The surface this nanobody covered is a patch of strands, a neighbouring helix and the loops around them, mixing hydrophobic and charged side chains. It belongs to a type II toxin-antitoxin system HicA family toxin from unclassified Planctomycetota, and the sequence may be just one domain of that protein.

Target: MAERVPFGLVLELLESHGWRLQRIVQPYRIFTKGRELPILIPVEDKMVSTVYVDKIERILRTEGESE

Starting nanobody: EVQLVESGGGLVQPGGSLRLSCAASGRTDSIDLFAWFRQAPGQEREFVAGILTPGGFKLYADSVRGRFTNSRDNSKNTLYLQMNSLRAEDTAVYYCAAVRNLDGFLAELPREVDYWGQGTLVTVSS

Predicted structure:
Amino acid sequence: MAERVPFGLVLELLESHGWRLQRIVQPYRIFTKGRELPILIPVEDKMVSTVYVDKIERILRTEGESE
Amino acid sequence: EVQLVESGGGLVQPGGSLRLSCAASGRTDSIDLFAWFRQAPGQEREFVAGILTPGGFKLYADSVRGRFTNSRDNSKNTLYLQMNSLRAEDTAVYYCAAVRNLDGFLAELPREVDYWGQGTLVTVSS
Repeated sequence: MAERVPFGLVLELLESHGWRLQRIVQPYRIFTKGRELPILIPVEDKMVSTVYVDKIERILRTEGESE
Repeated sequence: EVQLVESGGGLVQPGGSLRLSCAASGRTDSIDLFAWFRQAPGQEREFVAGILTPGGFKLYADSVRGRFTNSRDNSKNTLYLQMNSLRAEDTAVYYCAAVRNLDGFLAELPREVDYWGQGTLVTVSS
């Protein structure tokens, strides 16, 4: 059903975890945070595939496990 | 089909410099990312540096930022990795990589890489 989500929701999710939209290089939105490797998210028609949302959530969960 | 051939690896002292080259040939027009990865013994392959083909934006792993500089000579379809201030932990086999359909998550795994070079060994002996 919802195989894509609006990019605005992805932006809010990443920003809430300290990631910032650094650059747009079509089709990618490039997010950075401190020492982390960049996250590059393909965006089409202002939408993001849930495949990438799932990957983002896993990355964000792993950040919570840093000790 | 894309072919990648690395060269320039070798033995270097800590604090030294080395320049790697990667000659790319074949159908390179649909590549989204050219990148360098490295693999130390007993470790998984990790991202080092990359260049997005749209716009030429350069990416670096934090562990090498400020020490390594990647670049691309578009006229020769050749990628370079200038490695300065080398450390023992930089010892690894360095691979040139090309990604046709970038998935956006370079740090997690190199499994989406479409083409690999043969690798070139860099040894930083202390």

All structures and outcomes here were computed by a prediction model, and none was measured in an assay. Numbering runs sequentially along each chain, with no antibody scheme. Every change was in the nanobody, and each mutant was made from, and compared with, the current lead.

The first mutant combined D32K in CDR1 with D103G in CDR3. Neither aspartate had contacts to report, since the starting design could not be placed reliably on the target. Predicted binding was stronger, and this became the current lead. K32 grazed target Y28, while G103 lay lightly against target L40, P42, Y52 and K55. Removing a charge beside this largely hydrophobic patch may have helped, but neither change was tested alone.

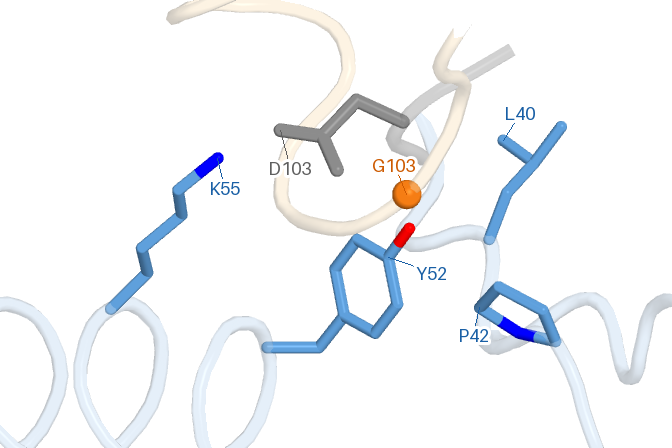
D103G near target L40, P42, Y52 and K55, with the old side chain gray, the new one orange and target residues blue. Here and below, any dashes link polar atoms that lie close in one sampled model; the text goes by what most predictions agree on, which may be fewer bonds.

P54S changed a CDR2 proline that only brushed target V25 and Q26. The modelled interface improved, and the serine was kept. S54 hydrogen-bonded to the backbone of target Q26, which proline has no donor to do. That probably outweighed the loss of packing between binder L106 and target L40.

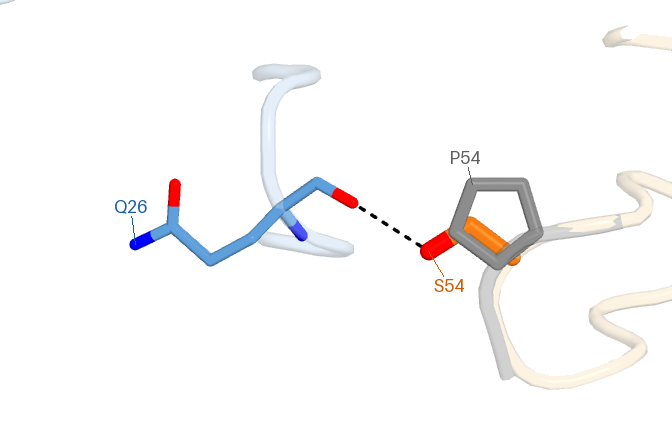
P54S beside target Q26.

G104L added a side chain to a CDR3 glycine that made a main-chain hydrogen bond with target L40. The mutant was predicted to bind worse. Leucine kept the bond and reached target P42, Y52 and I56, but binder F105 lost target W19, L106 lost its main-chain bond to target P38, and E108 lost target I59. The added bulk seems to have unseated the rest of the loop.

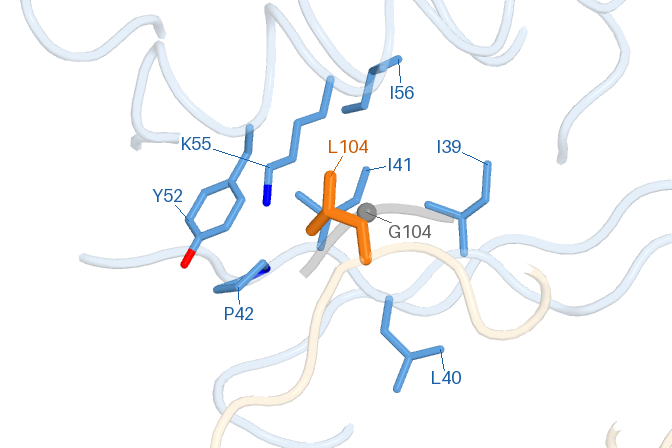
G104L among target I39, L40, I41, P42, Y52, K55 and I56.

L106I altered a CDR3 leucine that rested on target L37 and P38 and bonded to the P38 backbone. This was predicted to be damaging. Isoleucine retained all of that and added target L40, so the contacts do not explain the result.

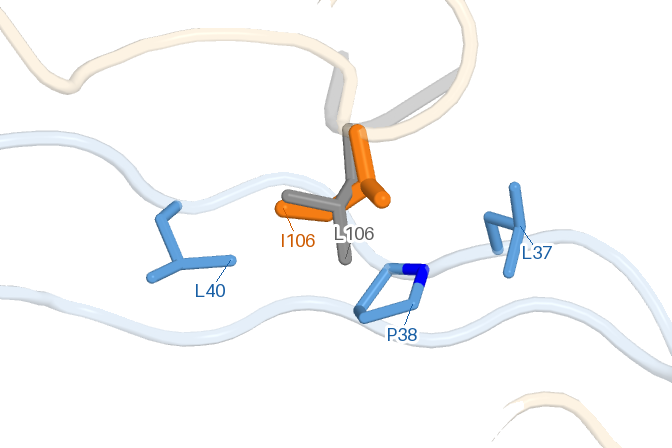
L106I with target L37, P38 and L40.

E112V replaced the CDR3 glutamate that formed a salt bridge with K55 on the target helix. Predicted binding was weaker. Valine found no lasting partner. Binder L59 and L106 gained packing on target L40, and binder E108 paired with target R58, but these apparently did not make up for the lost charge pair.

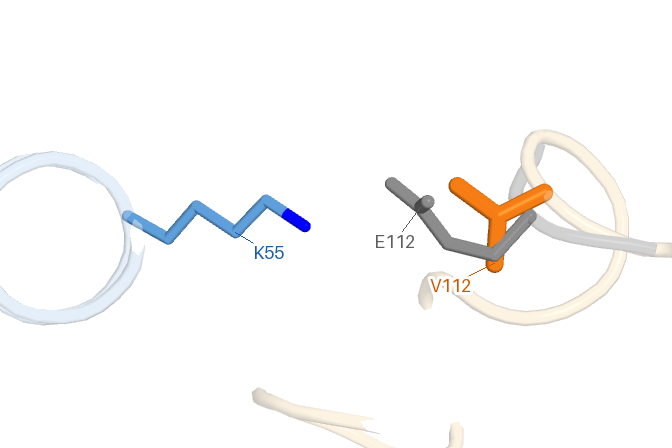
E112V next to target K55.

L106M and E112L together changed the leucine on target L37 and P38 and the glutamate paired with target K55. The mutant was expected to be a far weaker binder, and it had no dependable placement. Leucine cannot form the salt bridge, which likely contributed, though the share due to methionine is unknown.

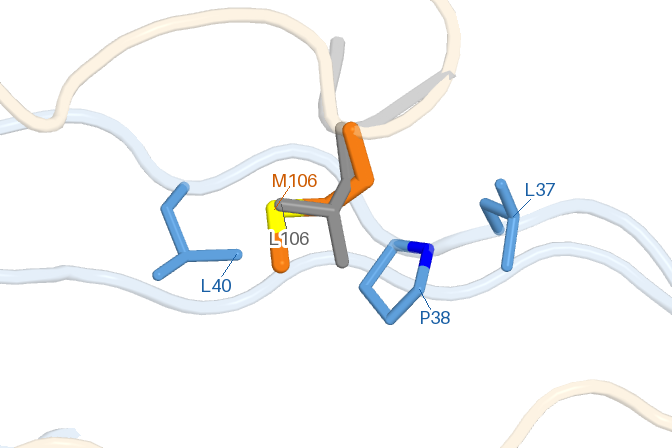
L106M with target L37, P38 and L40.

S54L came with F105V. The serine had bonded to target Q26, and the CDR3 phenylalanine had nestled among target W19, I39, I56, I59 and L60. The modelled interface deteriorated. L54 merely skimmed target V25, Q26 and P27, and V105 held only target I59. Losing either the hydrogen bond or the hydrophobic filling could account for it.

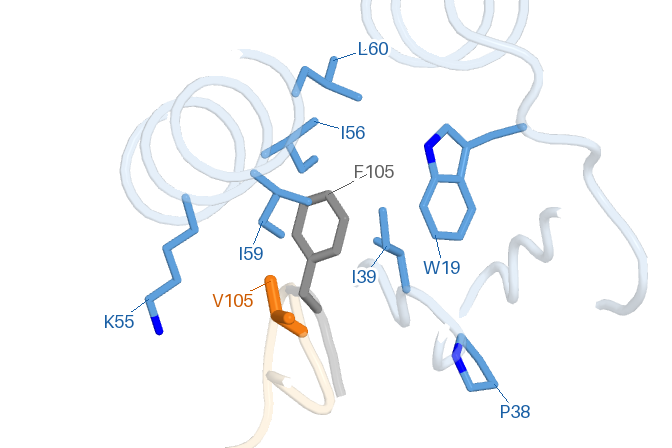
F105V amid target W19, P38, I39, K55, I56, I59 and L60.

F57Y, at a CDR2 ring lying on target R23, V25 and I30, was paired with G104L, at the glycine bonded to target L40. This pair was predicted to bind worse. Tyrosine kept the same partners, and leucine contacted target I41, P42, Y52, K55 and I56. As with G104L alone, binder L106 lost its bond to target P38 and binder E108 left target I59, making leucine the likelier cause.

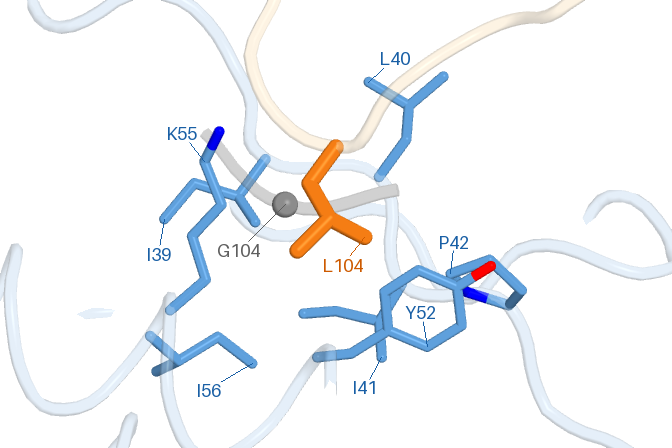
G104L, made alongside F57Y, among target I39, L40, I41, P42, Y52, K55 and I56.

A107P changed a CDR3 alanine that made only glancing contact with target L37. It was predicted to be severely damaging, and the binder no longer settled in a reliable position. Proline restricts the backbone and removes an amide hydrogen, which may have disturbed the adjacent pairing of binder L106 with target P38.

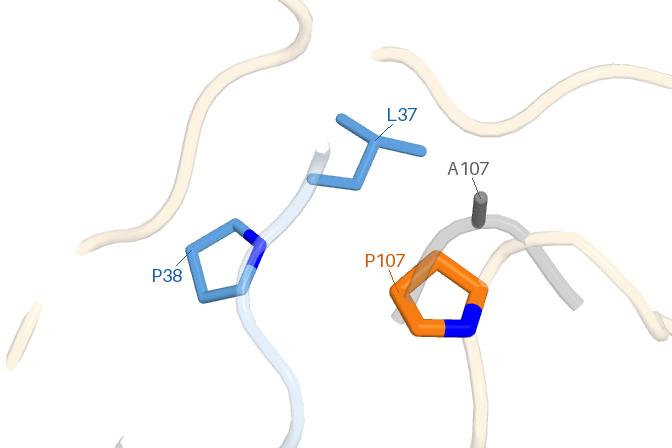
A107P near target L37 and P38.

Another mutant carried K32R, S54P, F57Y and F105Y. The old residues had, respectively, grazed target Y28, bonded to target Q26, covered target R23, V25 and I30, and filled the hydrophobic pocket by target W19. Predicted binding was weaker. R32 and Y57 behaved like their predecessors, but P54 gave up the hydrogen bond. Y105 bonded to target E36 and gained L37 while leaving I56 and L60, perhaps because its hydroxyl drew the ring toward polar company. Reversing the helpful P54S could also explain the decline.

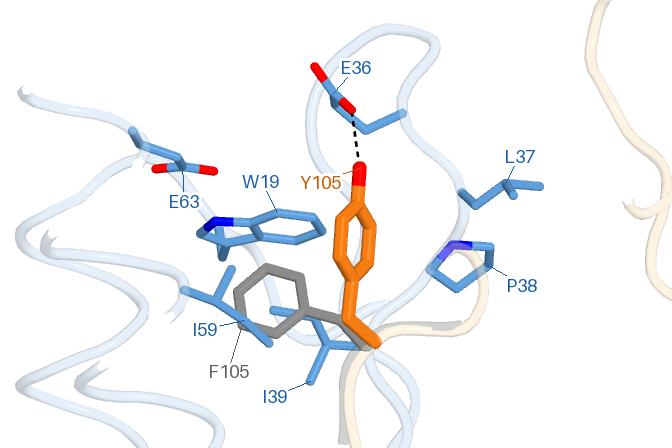
F105Y with target W19, E36, L37, P38, I39, I59 and E63.

E108N shortened a CDR3 glutamate that leaned on target I59. The modelled interface deteriorated sharply, leaving no trustworthy pose. Asparagine may have been too short to lie against the helix, although that one contact hardly explains so large an effect.

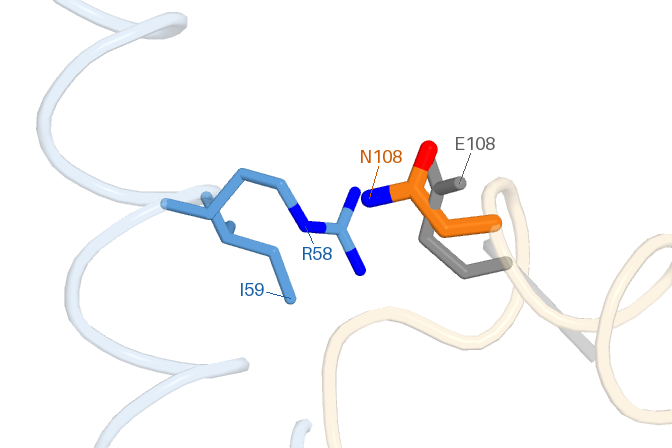
E108N near target R58 and I59.

L106F put a ring in place of the leucine that touched target L37 and bonded to target P38. The mutant was expected to be a weaker binder. Phenylalanine contacted target L37 and L40 but lost both the packing and the backbone bond with P38, while binder F105 picked up target K55. The ring was probably too bulky to let the backbones stay paired.

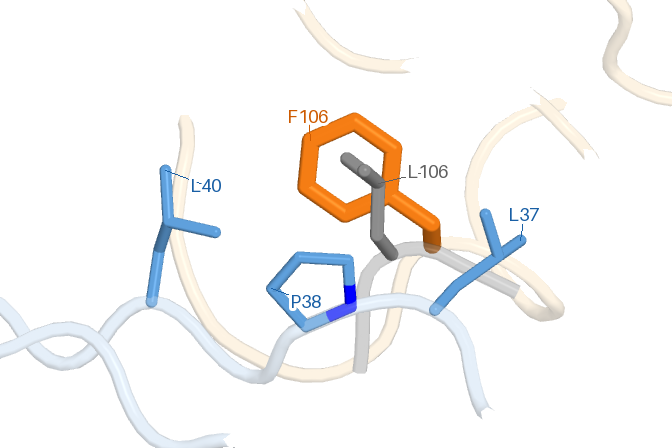
L106F with target L37, P38 and L40.

L102M changed a CDR3 leucine seated against target Y28 and L40. It was predicted to bind worse. Methionine had the same partners, and binder L106 even gained target L40, so the contacts offer no explanation. A branched, less flexible side chain may simply fit better here.

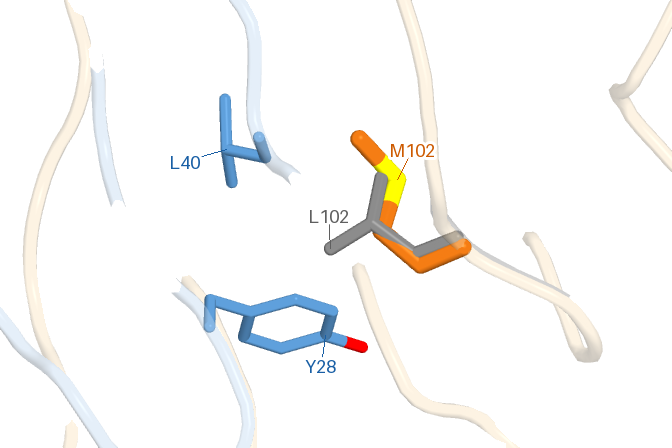
L102M against target Y28 and L40.

L52F enlarged a CDR2 leucine that lay on target V25 and Y28. Predicted binding was much weaker, with no credible docking left. There was presumably too little room for a rigid ring against the target strands.

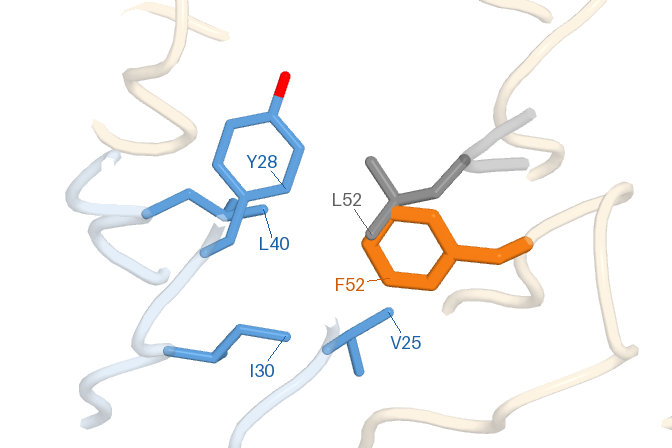
L52F with target V25, Y28, I30 and L40.

F57Y was then combined with L59I, also in CDR2. The phenylalanine covered target R23, V25 and I30, while the leucine scarcely reached target P38 and L40. The combination was predicted to be advantageous and became the current lead. Y57 kept the same contacts, and binder I59 now sat firmly on target P38 and L40. That closer packing is the plausible source of the gain, though L59I was never tested alone.

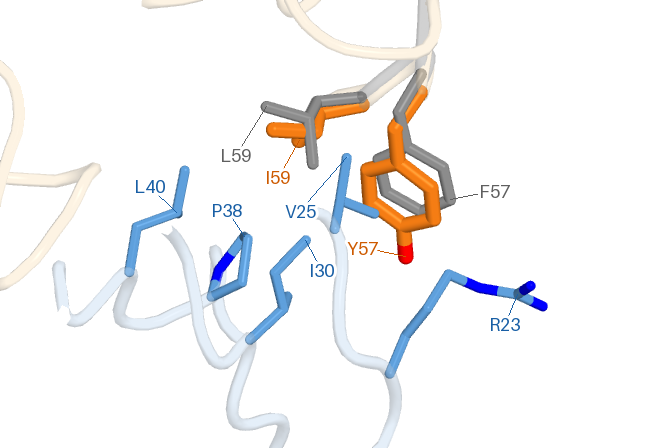
F57Y and L59I with target R23, V25, I30, P38 and L40.

A107R returned to the alanine that brushed target L37. The mutant was expected to be a stronger binder, and arginine was carried forward. It formed salt bridges with target E36 and E63. A long, positive side chain evidently suited this spot, linking a target loop to the helix through acids that alanine could not reach.

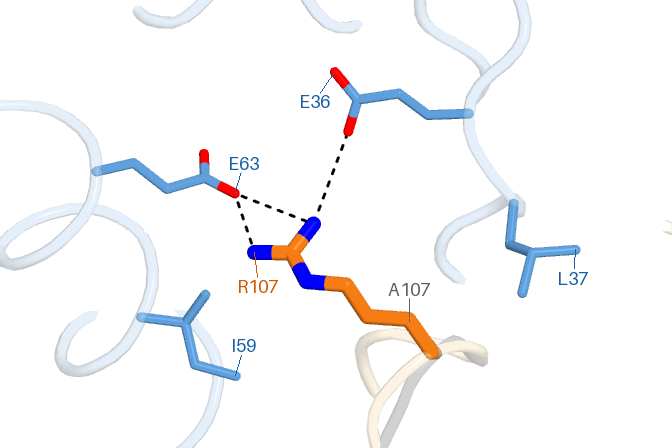
A107R with target E36, L37, I59 and E63.

G104L and L106I together changed the residues bonded to the backbone of target L40 and P38, the leucine also resting on both. This mutant was predicted to bind far worse. L104 kept its bond and contacted target I41, P42, Y52 and I56, but I106 touched only target L37 and L40, without the P38 bond. Binder Y57 lost target V25, binder I59 lost target L40, and F105 lost target W19. Crowding at 104 again looked likely, though each change had been unfavourable alone.

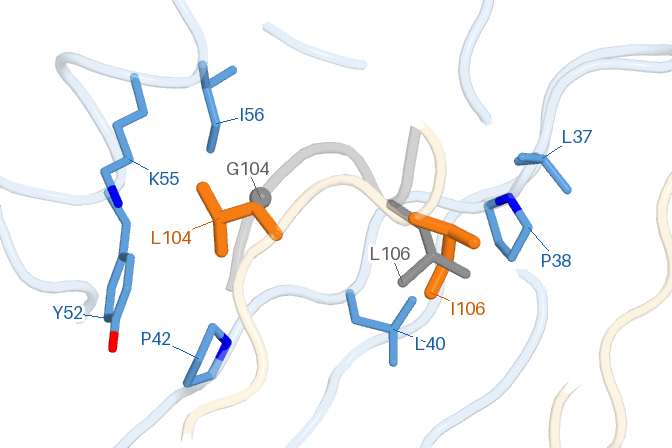
G104L and L106I with target L37, P38, L40, P42, Y52, K55 and I56.

L33I, at a CDR1 leucine with no consistent target contact, was tried with G104L, at the glycine bonded to target L40. The modelled interface deteriorated greatly. I33 only grazed target L40, and L104 lost the backbone bond, just skimming target Y28 and L40. Binder L102 left target L40, F105 traded target W19 and L60 for Y52 and K55, and R107 gained target I59. The loop appeared to have shifted, consistent with the other leucine mutants at 104.

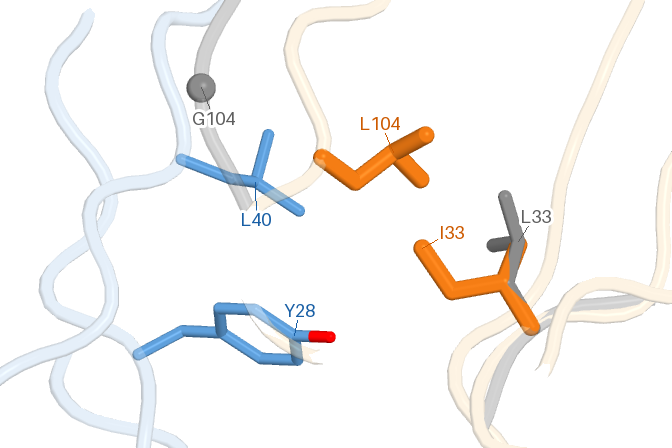
G104L and L33I near target Y28 and L40, with the old binder laid onto the new pose.

D29S, L102I, L106I and E108H were made together. D29, in CDR1, had no regular partner. L102 touched target Y28 and L40, L106 lay on target P38 and L40 with its bond to P38, and E108 leaned on target I59. Predicted binding was stronger, and all four were kept. S29 remained out of contact, I102 held the same partners, and I106 kept its own while adding target L37. H108 retained target I59 and hydrogen-bonded to target E63. Swapping an acid for a hydrogen-bond donor near E63 is an attractive explanation, but no change was isolated. L106I had been unfavourable alone in an earlier lead, so it may have been context-dependent or carried by the others.

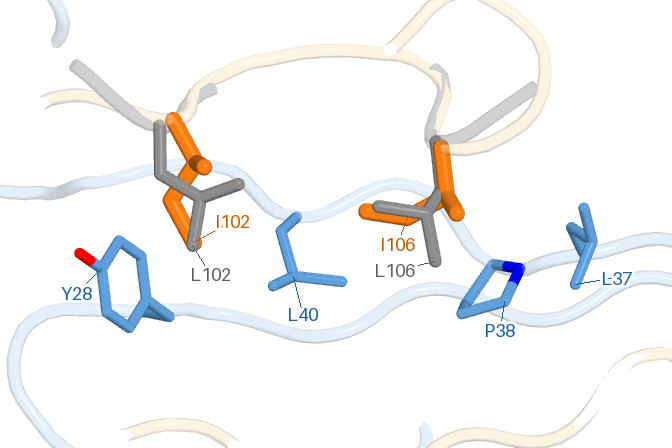
L106I and L102I with target Y28, L37, P38 and L40.

That mutant was the best overall, with a confidently modelled interface, and it was predicted to bind far better than the start. It carried D29S, D32K, P54S, F57Y, L59I, L102I, D103G, L106I, A107R and E108H.

Final nanobody: EVQLVESGGGLVQPGGSLRLSCAASGRTSSIKLFAWFRQAPGQEREFVAGILTSGGYKIYADSVRGRFTNSRDNSKNTLYLQMNSLRAEDTAVYYCAAVRNIGGFIRHLPREVDYWGQGTLVTVSS

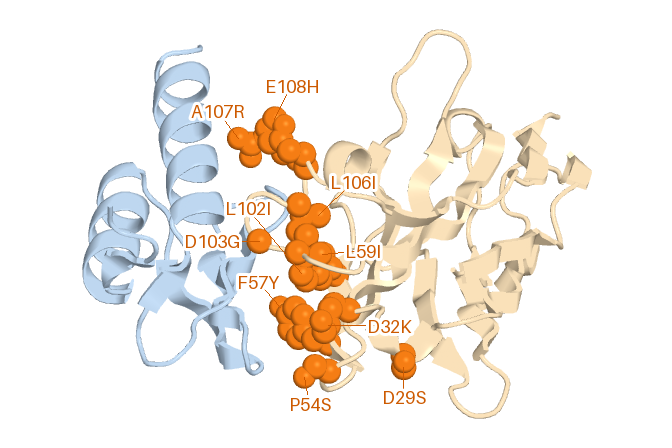
The final complex, with the target pale blue, the binder pale orange and side chains that differ from the start as orange spheres.

For this target, the predictions favour a CDR3 that pairs its backbone with target P38 and L40, using glycine at binder 104 and leucine or, depending on context, isoleucine at 106. Between them, phenylalanine at 105 fills the pocket of target W19, I39, I56, I59 and L60. Branched aliphatic residues at binder 52, 59 and 102 cover target Y28, P38 and L40, an aromatic at 57 lies over target R23, V25 and I30, and serine at 54 bonds to target Q26. Around the rim, the models favour arginine at 107 for target E36 and E63, glutamate at 112 for target K55, and a residue at 108, such as histidine, that reaches target I59. Framework F47 and D62 add contacts with target L37 and R35, but were never varied.

The predictions argue against leucine at 104, phenylalanine at 52 or 106, methionine at 102, proline at 54 or 107, asparagine at 108, and removing the acid at 112. Extra hydrophobic contacts were a poor trade in these models whenever they came at the cost of the backbone pairing.